Side-chain replacements in a minibinder against cyclic pyranopterin monophosphate synthase

The site on bacterial cyclic pyranopterin monophosphate synthase poses a mixed chemical problem. Its largely helical surface interleaves nonpolar side chains with acidic and basic ones, so a binder must cover greasy patches without stranding the charges beside them. All structures and outcomes described here are model predictions, not experimental results.

Target sequence: MARKSSAKQPAAEKPAAKLSHLGAGGEARMVDVSGKDTTERVAVAEGHIVMQTETLDIVLNGNAVKGDVLGAARIAGIMAAKRTHQLIPLCHPLPITKVAIDIEPDHRLPGFVVQATVKVTGQTGVEMEALTAASVACLTIYDMVKAVEKGMRIEGIRLLEKTGGKSGTYRAEGHEPNEKSSKG

Starting binder, 66 residues in three helices: DDDDDDDDDDDDDRRRRRRLRALARAIQEALDENNDEVADELLREFRKIRSDPAFRRFFERYLRGE

Modelled complex:
């Protein structure tokens, strides 16, 4: 009696980031995350750094230096996105494919509006990475400008958008949620 | 000719500005290429310039556009 017994197994088992609950005598429960889709996932977050108009004018009147303060803040934001797992205990390292930090003066604040866009191809969203990047970019602007004004405020850190996960798409108003609500 | 075109003849300030901009560009390029070790090495140099007391005085003038 010939028996074809063992099927070929793929050399690579599915990724088994399993969590196990061992109950007394009869319970072994595994949390299987291998069923999540691998998709393009995008998150956009924003933050504001608010300063006096005179301080903003000083920074902007630095003229040919438009990249110096913004450049340092962009660098810090990009690195923070890539290192969010070192700061936020429940975040895992992610294979981030893009980090973009946009920083714009806003005379109505007054101050700067920072937007962080983070992309990944994977099973986990990047909203924490975007929030962390925007926050650290704002902190970097504070650090570079504090010699002029110590009373600056970092405000309005929020998620603007997340897409690509099938659990839901989130969108806030773009750059002006506070300003649009004044019509009423 | 040179970049010296105004009343400003402080060569140290011009050299610091050039070095800071060049480092920022190099760090950005390393991050864009996912060369994080290179970016960290260059950031160390950026921090040395940032922590110099003479740099703090220069940077304040720089922010004012002087």
């Amino acid at each position: 009696m010939a028996r074809k017994s063992s099927a070929k197994q793929p050399a690579a088992e599915k990724p088994a980031a399993k969590l196990s609950h061992l109950g007394a005598g009869g319970e072994a429960r595994m949390v299987d995350v291998s069923g999540k889709d691998t998709t393009e996932r995008v998150a956009v977050a924003e933050g504001h750094i608010v300063m006096q108009t005179e301080t903003l004018d000083i920074v902007l009147n630095g003229n040919a230096v438009k990249g110096d303060v913004l450049g340092a803040a962009r660098i810090a934001g990009i690195m923070a996105a890539k290192r969010t797992h070192q700061l936020i205990p429940l975040c895992h390292p992610l294979p981030i494919t893009k980090v973009a930090i946009d920083i714009e003066p806003d005379h109505r604040l007054p101050g700067f509006v920072v937007q962080a866009t983070v992309k990944v191809t994977g099973q986990t969203g990047v909203e924490m990475e975007a929030l962390t990047a925007a926050s650290v970019a704002c902190l970097t602007i504070y650090d570079m400008v504090k010699a002029v004004e110590k009373g600056m405020r970092i405000e309005g850190i929020r998620l603007l958008e997340k897409t690509g996960g099938k659990s839901g798409t989130y969108r806030a108003e773009g750059h002006e949620p506070n300003e649009k609500s004044s019509k009423g | 000719d040179d970049d010296d075109d105004d009343d400003d003849d402080d060569d140290d300030d011009r050299r610091r500005r050039r070095r800071l901009r060049a480092l920022a560009r190099a760090i950005q390029e390393a991050l864009d290429e996912n060369n994080d070790e290179v970016a960290d090495e260059l950031l160390r140099e950026f921090r040395k310039i940032r922590s110099d007391p003479a740099f703090r005085r220069f940077f304040e003038r720089y922010l004012r556009g002087e």

Each mutant is compared with the baseline, the best design up to that point. Replaced residues belong to the binder, and the partners they contact belong to the target.

The first mutant combines I27→Q and L31→A in helix 1. I27 rests against I75, while L31 covers I78 and M79 and makes a backbone hydrogen bond to K82. On the model's reading, the pair is a loss for binding. The mutant cannot be placed reliably on the target. A polar amide and a shortened side chain probably cover this nonpolar patch poorly, though their effects are not separated.

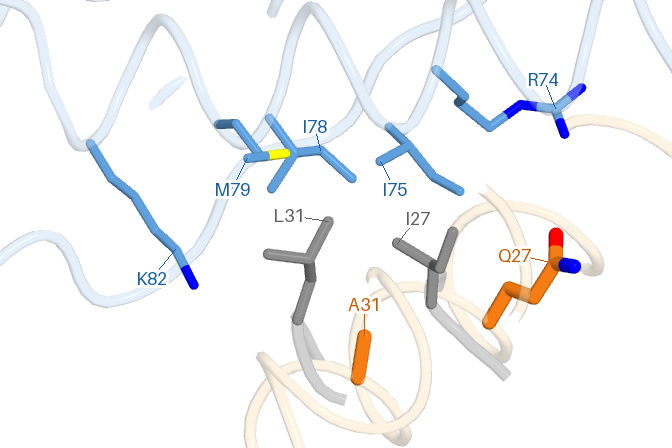
I27→Q and L31→A near target I75, I78, M79 and K82, with old side chains gray, new ones orange and target residues blue. These views use one predicted model apiece and draw its polar contacts as dashes; only those that persist from model to model count as bonds in the text.

R50→M, in helix 2, comes with A54→E, in helix 3. R50 forms a salt bridge with D143, and A54 has no lasting partner. Predicted binding is judged worse than the baseline's, and the binding geometry becomes uncertain. Removing a positive charge and adding a negative one may disfavor the approach to D143.

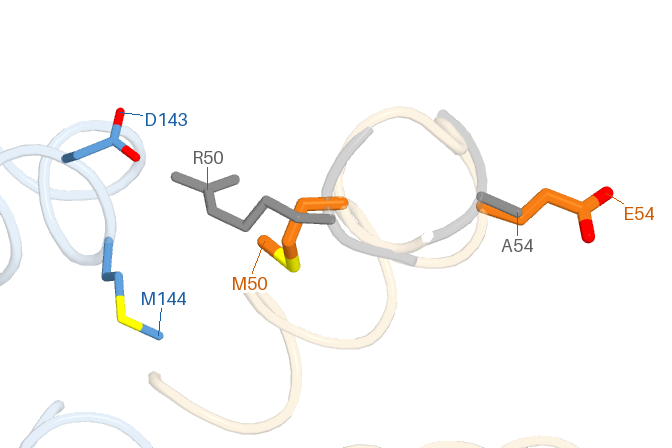
R50→M and A54→E near target D143 and M144, with the mutant laid onto the earlier design's pose.

L43→Y changes a helix 2 residue that only grazes M79. It makes predicted binding much stronger. The tyrosine lies against I75, M79 and R83, although L31 loses its backbone hydrogen bond to K82. The larger ring apparently fills space that leucine leaves open. This mutant becomes the baseline.

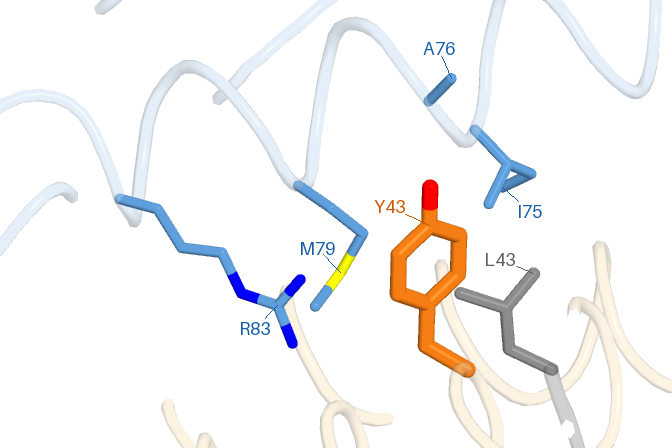
L43→Y with target I75, A76, M79 and R83.

The next mutant pairs A24→L in helix 1, where alanine touches I75, with D40→E in helix 2, where aspartate forms a salt bridge with R83. It is flagged as probably looser than the baseline. L24 reaches G71, A72 and I75, and E40 keeps the bridge while adding M79. Binder L20 gains D68, but F46 leaves A72 and F59 leaves D68. That rearrangement may outweigh the local gains.

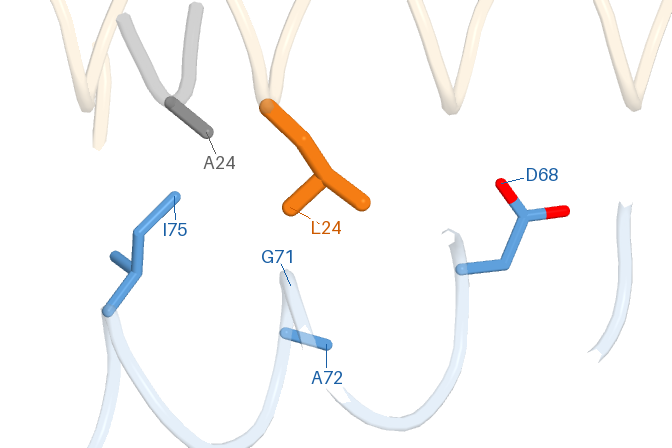
A24→L with target D68, G71, A72 and I75.

D36→G in helix 2 accompanies Y62→F and L63→F in helix 3. D36 pairs with K82, Y62 lies against A64 and V65, and L63 meets V148. Next to the baseline, this mutant is predicted to bind far worse, and no dependable arrangement emerges. The lost salt bridge, a helix-loosening glycine, the missing hydroxyl and the added bulk are all possible causes.

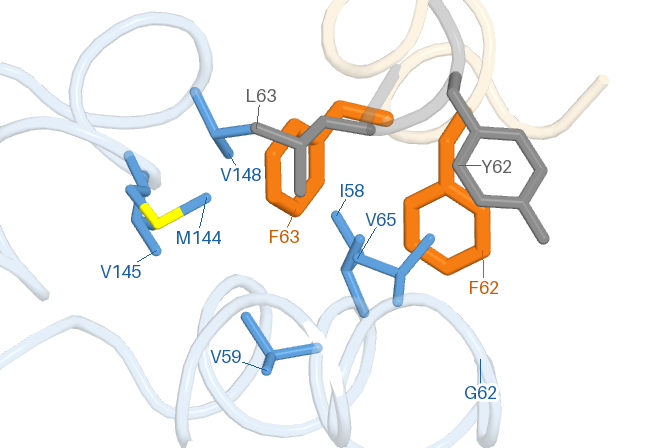
Y62→F and L63→F near target I58, V65, M144, V145 and V148.

N34→K alters the loop after helix 1, where asparagine brushes I96 and T97. Relative to the baseline, the modelled interaction is weaker. The lysine meets P95, and binder F46 gains I75. These contacts do not explain the decline.

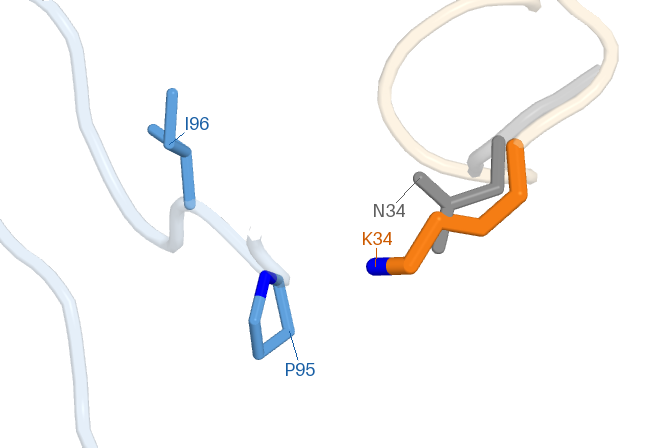
N34→K near target P95 and I96, with the old binder laid onto the new pose.

L31→F is combined with R56→Q. L31 covers I78, M79 and K82, while R56, in helix 3, bridges to D143 close to the like-charged K146. The prediction is a loss for binding. F31 trades M79 for V99, Q56 no longer engages the target, and binder F59 leaves V69. Losing the D143 bridge plausibly costs more than is gained by relieving repulsion from K146, but the ring may also fit poorly.

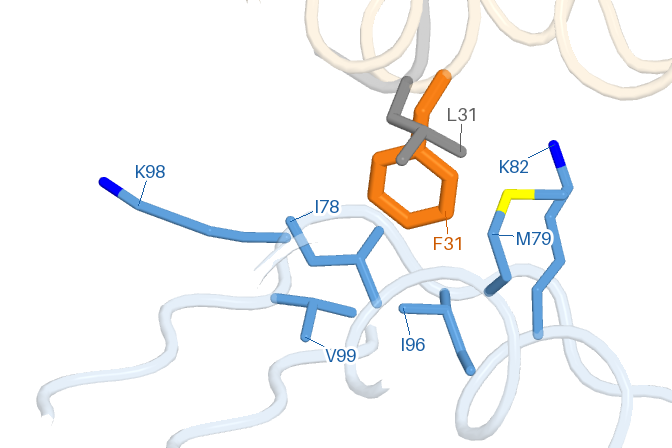
L31→F with target I78, M79, K82 and V99.

D40→E returns, now with F59→W in helix 3. D40 pairs with R83, and F59 sits against D68, V69 and M144. The mutant's computed binding is judged better than the baseline's. E40 again adds M79 to its salt bridge. W59 extends to V65 and hydrogen-bonds to the M144 backbone, while binder R17 and Y62 gain hydrogen bonds to the N63 backbone. The indole offers both a broad surface and a hydrogen-bond donor, which may suit this hollow, although its effect is not isolated. Both replacements are carried forward.

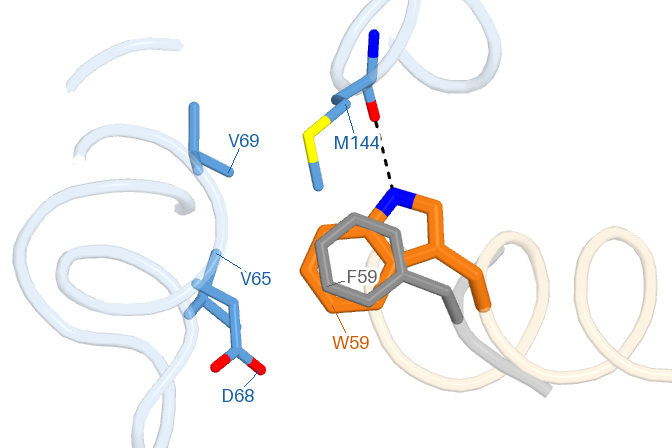
F59→W with target V65, D68, V69 and M144.

D10→L, N34→K and E60→D come together. D10, in helix 1, has no regular partner, N34 skims I96 and T97, and E60, in helix 3, touches A147. The combination makes predicted binding stronger. L10 stays clear of the target, K34 skims T97, D60 retains A147, and binder Y62 loses its packing against N63. The contacts offer no explanation, and N34→K alone was unfavorable in an earlier baseline. All three replacements are kept.

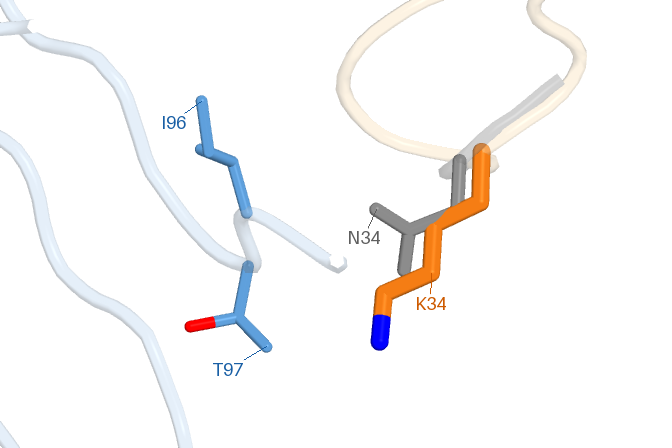
N34→K near target I96 and T97.

E29→A changes a helix 1 position that does not engage the target. The model flags it as probably indistinguishable from the baseline. Alanine finds no partner either, consistent with a position outside the interface, and the replacement is not retained.

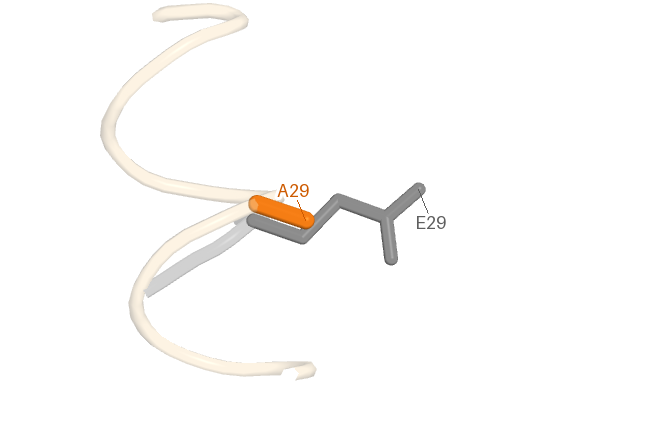
E29→A, with no target residue close enough to be drawn.

Q28→A in helix 1 is paired with A39→L in helix 2. Q28 lightly touches I75 and I78, and A39 lightly touches M79. Next to the baseline, the mutant is expected to bind far worse. Its position on the target is unresolved. Leucine may crowd M79, or the glutamine may matter more than its light contacts suggest.

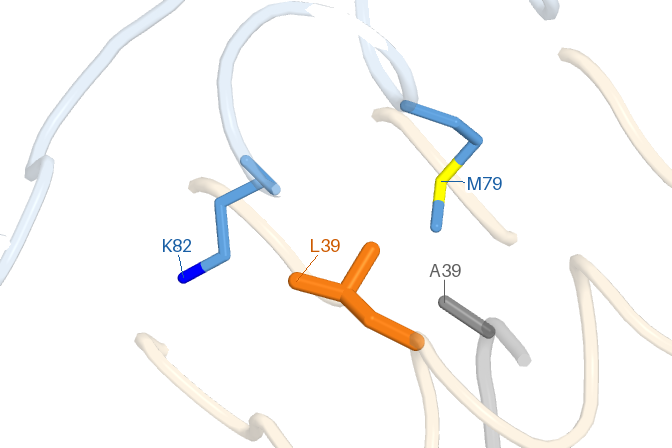
A39→L near target M79 and K82.

L63→I and R64→F change neighbors in helix 3. L63 nestles among I58, V65, V145 and V148, while R64 grazes A147 and V148. Relative to the baseline, the predicted interaction is weaker. F64 settles against A147 and V148, but I63 no longer reaches I58, and binder R17 loses its hydrogen bond to N63. Isoleucine branches closer to the backbone and may fit this pocket less well than leucine.

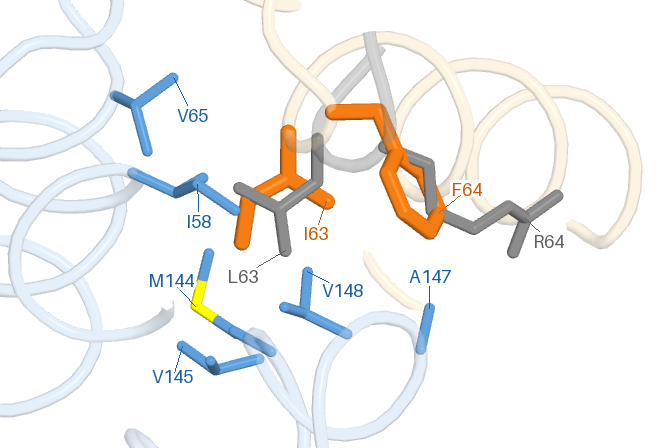
L63→I and R64→F with target I58, V65, V145, A147 and V148.

F46→W in helix 2 accompanies D60→H. F46 rests against A72, and D60 against A147. The model counts the pair as a large loss for binding. Both new residues keep those partners, but binder R56 loses its bridge to D143 and moves away from K146, and R17 loses its hydrogen bond to N63. Either bulkier side chain could be displacing these polar contacts.

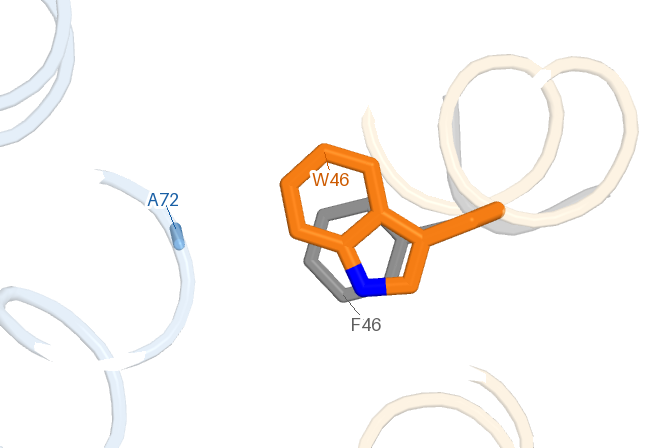
F46→W with target A72.

R17→L is combined with A24→L, both in helix 1. R17 hydrogen-bonds to the N63 and A64 backbone and pairs with D68, while A24 just reaches I75. Predicted binding is judged better than the baseline's. L17 only brushes D68, but L24 covers G71 and I75. Binder Q28 gains a hydrogen bond to R74, R64 gains one to the A147 backbone, and Y62 regains its packing against N63. Leucine may exploit the room above glycine, though its earlier showing with D40→E suggests that any benefit depends on context. Both replacements enter the baseline.

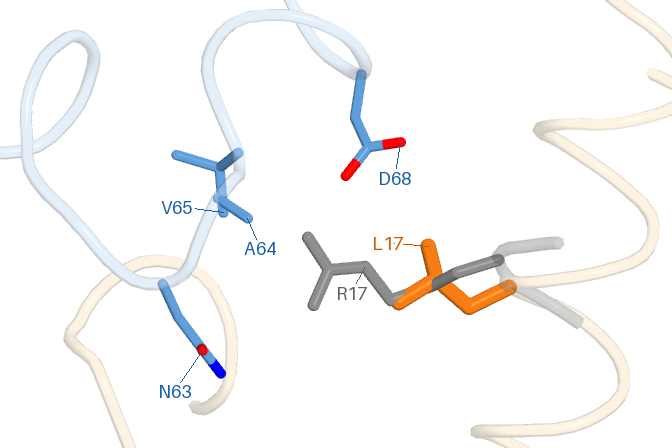
R17→L with target N63, A64, V65 and D68.

R56→P replaces an arginine that holds D143 through a salt bridge and a backbone hydrogen bond, close to K146. It makes modelled binding weaker. Proline does not engage the target. Binder L20 and Y62 gain contacts around D68, but Q28, F46 and R50 lose R74, A72 and M144, respectively. As with glutamine here, losing D143 is a likely cause, and proline may also distort the helix.

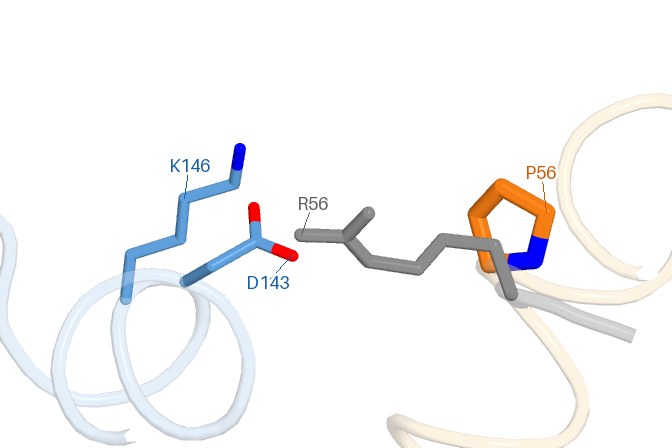
R56→P with target D143 and K146.

D2→E, in the N-terminal loop, comes with E33→A, in helix 1. Neither original residue has a consistent partner. The mutant is flagged as probably no tighter or looser than the baseline. The new residues also stay off the target, which may explain the result, and binder R64 loses its hydrogen bond to A147 at no evident cost. Neither replacement is kept.

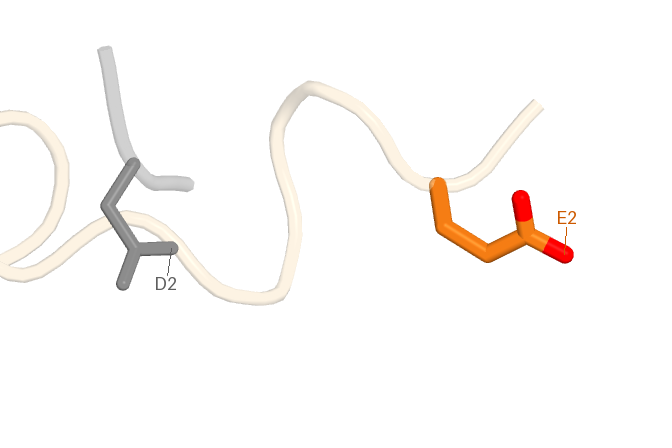
D2→E, with the old binder laid onto the new pose and no target residue close enough to be drawn.

D13→S in helix 1 and S51→A in helix 2 alter positions without persistent target contacts. Next to the baseline, the mutant is predicted to bind about equally well. Neither new side chain reaches the target, so little effect would be expected, and the baseline stands.

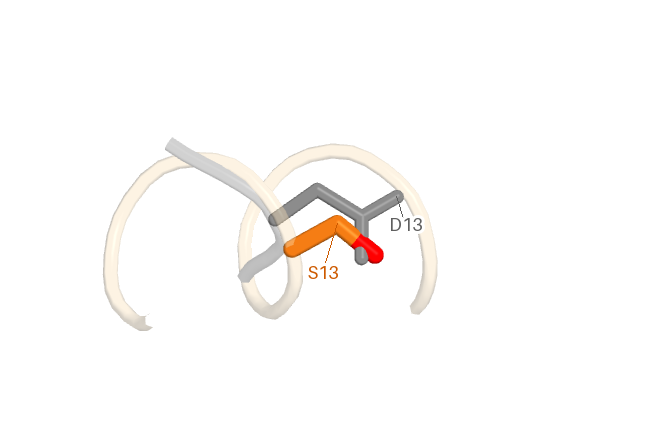
D13→S, with no target residue close enough to be drawn.

Q28→R is paired with F46→V. Q28 hydrogen-bonds to R74, and F46 covers A72. Relative to the baseline, the computed interaction is much weaker. R28 lies against I75 instead, and V46 falls short of the target. Binder D36, A39 and Y62 gain contacts, but L24 loses G71, R50 loses M144 and W59 loses V65. A positive charge near R74 and a gap over A72 could both contribute.

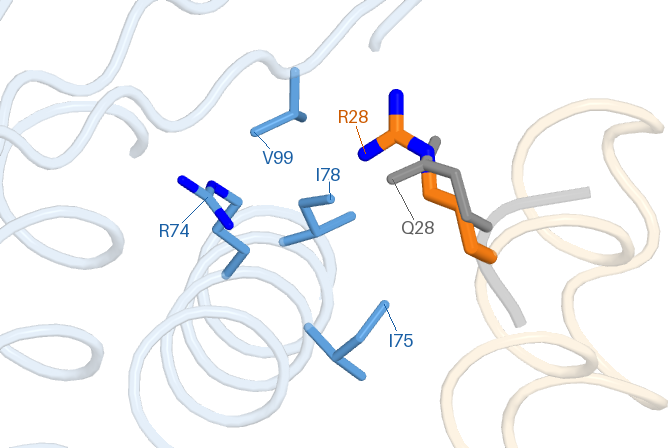
Q28→R with target R74, I75, I78 and V99.

The best design overall carries D10→L, R17→L, A24→L, N34→K, D40→E, L43→Y, F59→W and E60→D. It is predicted to bind far better than the starting design, with a confidently modelled interface.

Final sequence: DDDDDDDDDLDDDRRRLRRLRALLRAIQEALDEKNDEVAEELYREFRKIRSDPAFRRFWDRYLRGE

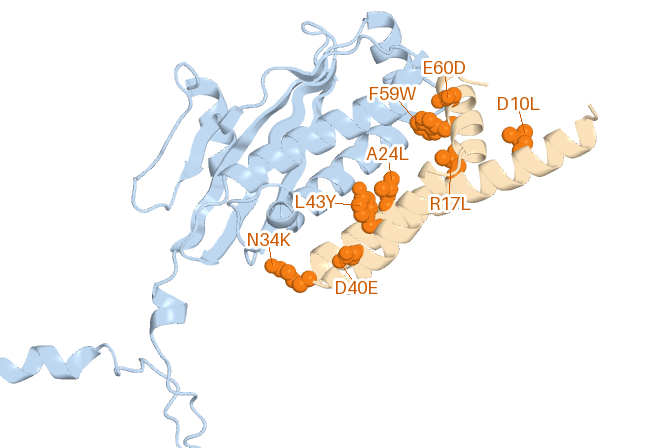
The final complex, with the target pale blue, the binder pale orange and the side chains that differ from the start as orange spheres.

The predictions favor close nonpolar coverage of two target patches. Along the stretch from G71 to M79, the binder supplies aliphatic L24, I27 and L31 and aromatic Y43 and F46. Tyrosine at 43 is the only gain isolated to a single replacement. Around V65, V69, M144 and V148, the favored set is W59, Y62 and L63, combining aromatic side chains that hydrogen-bond to target backbone with a leucine that reaches I58.

Around these patches, the predictions favor complementary polar groups: binder R21 against D68, R56 against D143, acidic residues at 36 and 40 against K82 and R83, and neutral Q28 beside R74. They argue against removing the arginine at 56 and, less directly because those replacements come in combinations, against losing R50 or D36, enlarging A39, or changing Q28, L31, F46 or L63. Additional contacts alone do not assure better predicted binding, and the replacements tried at 2, 13, 29, 33 and 51, away from the interface, make little difference.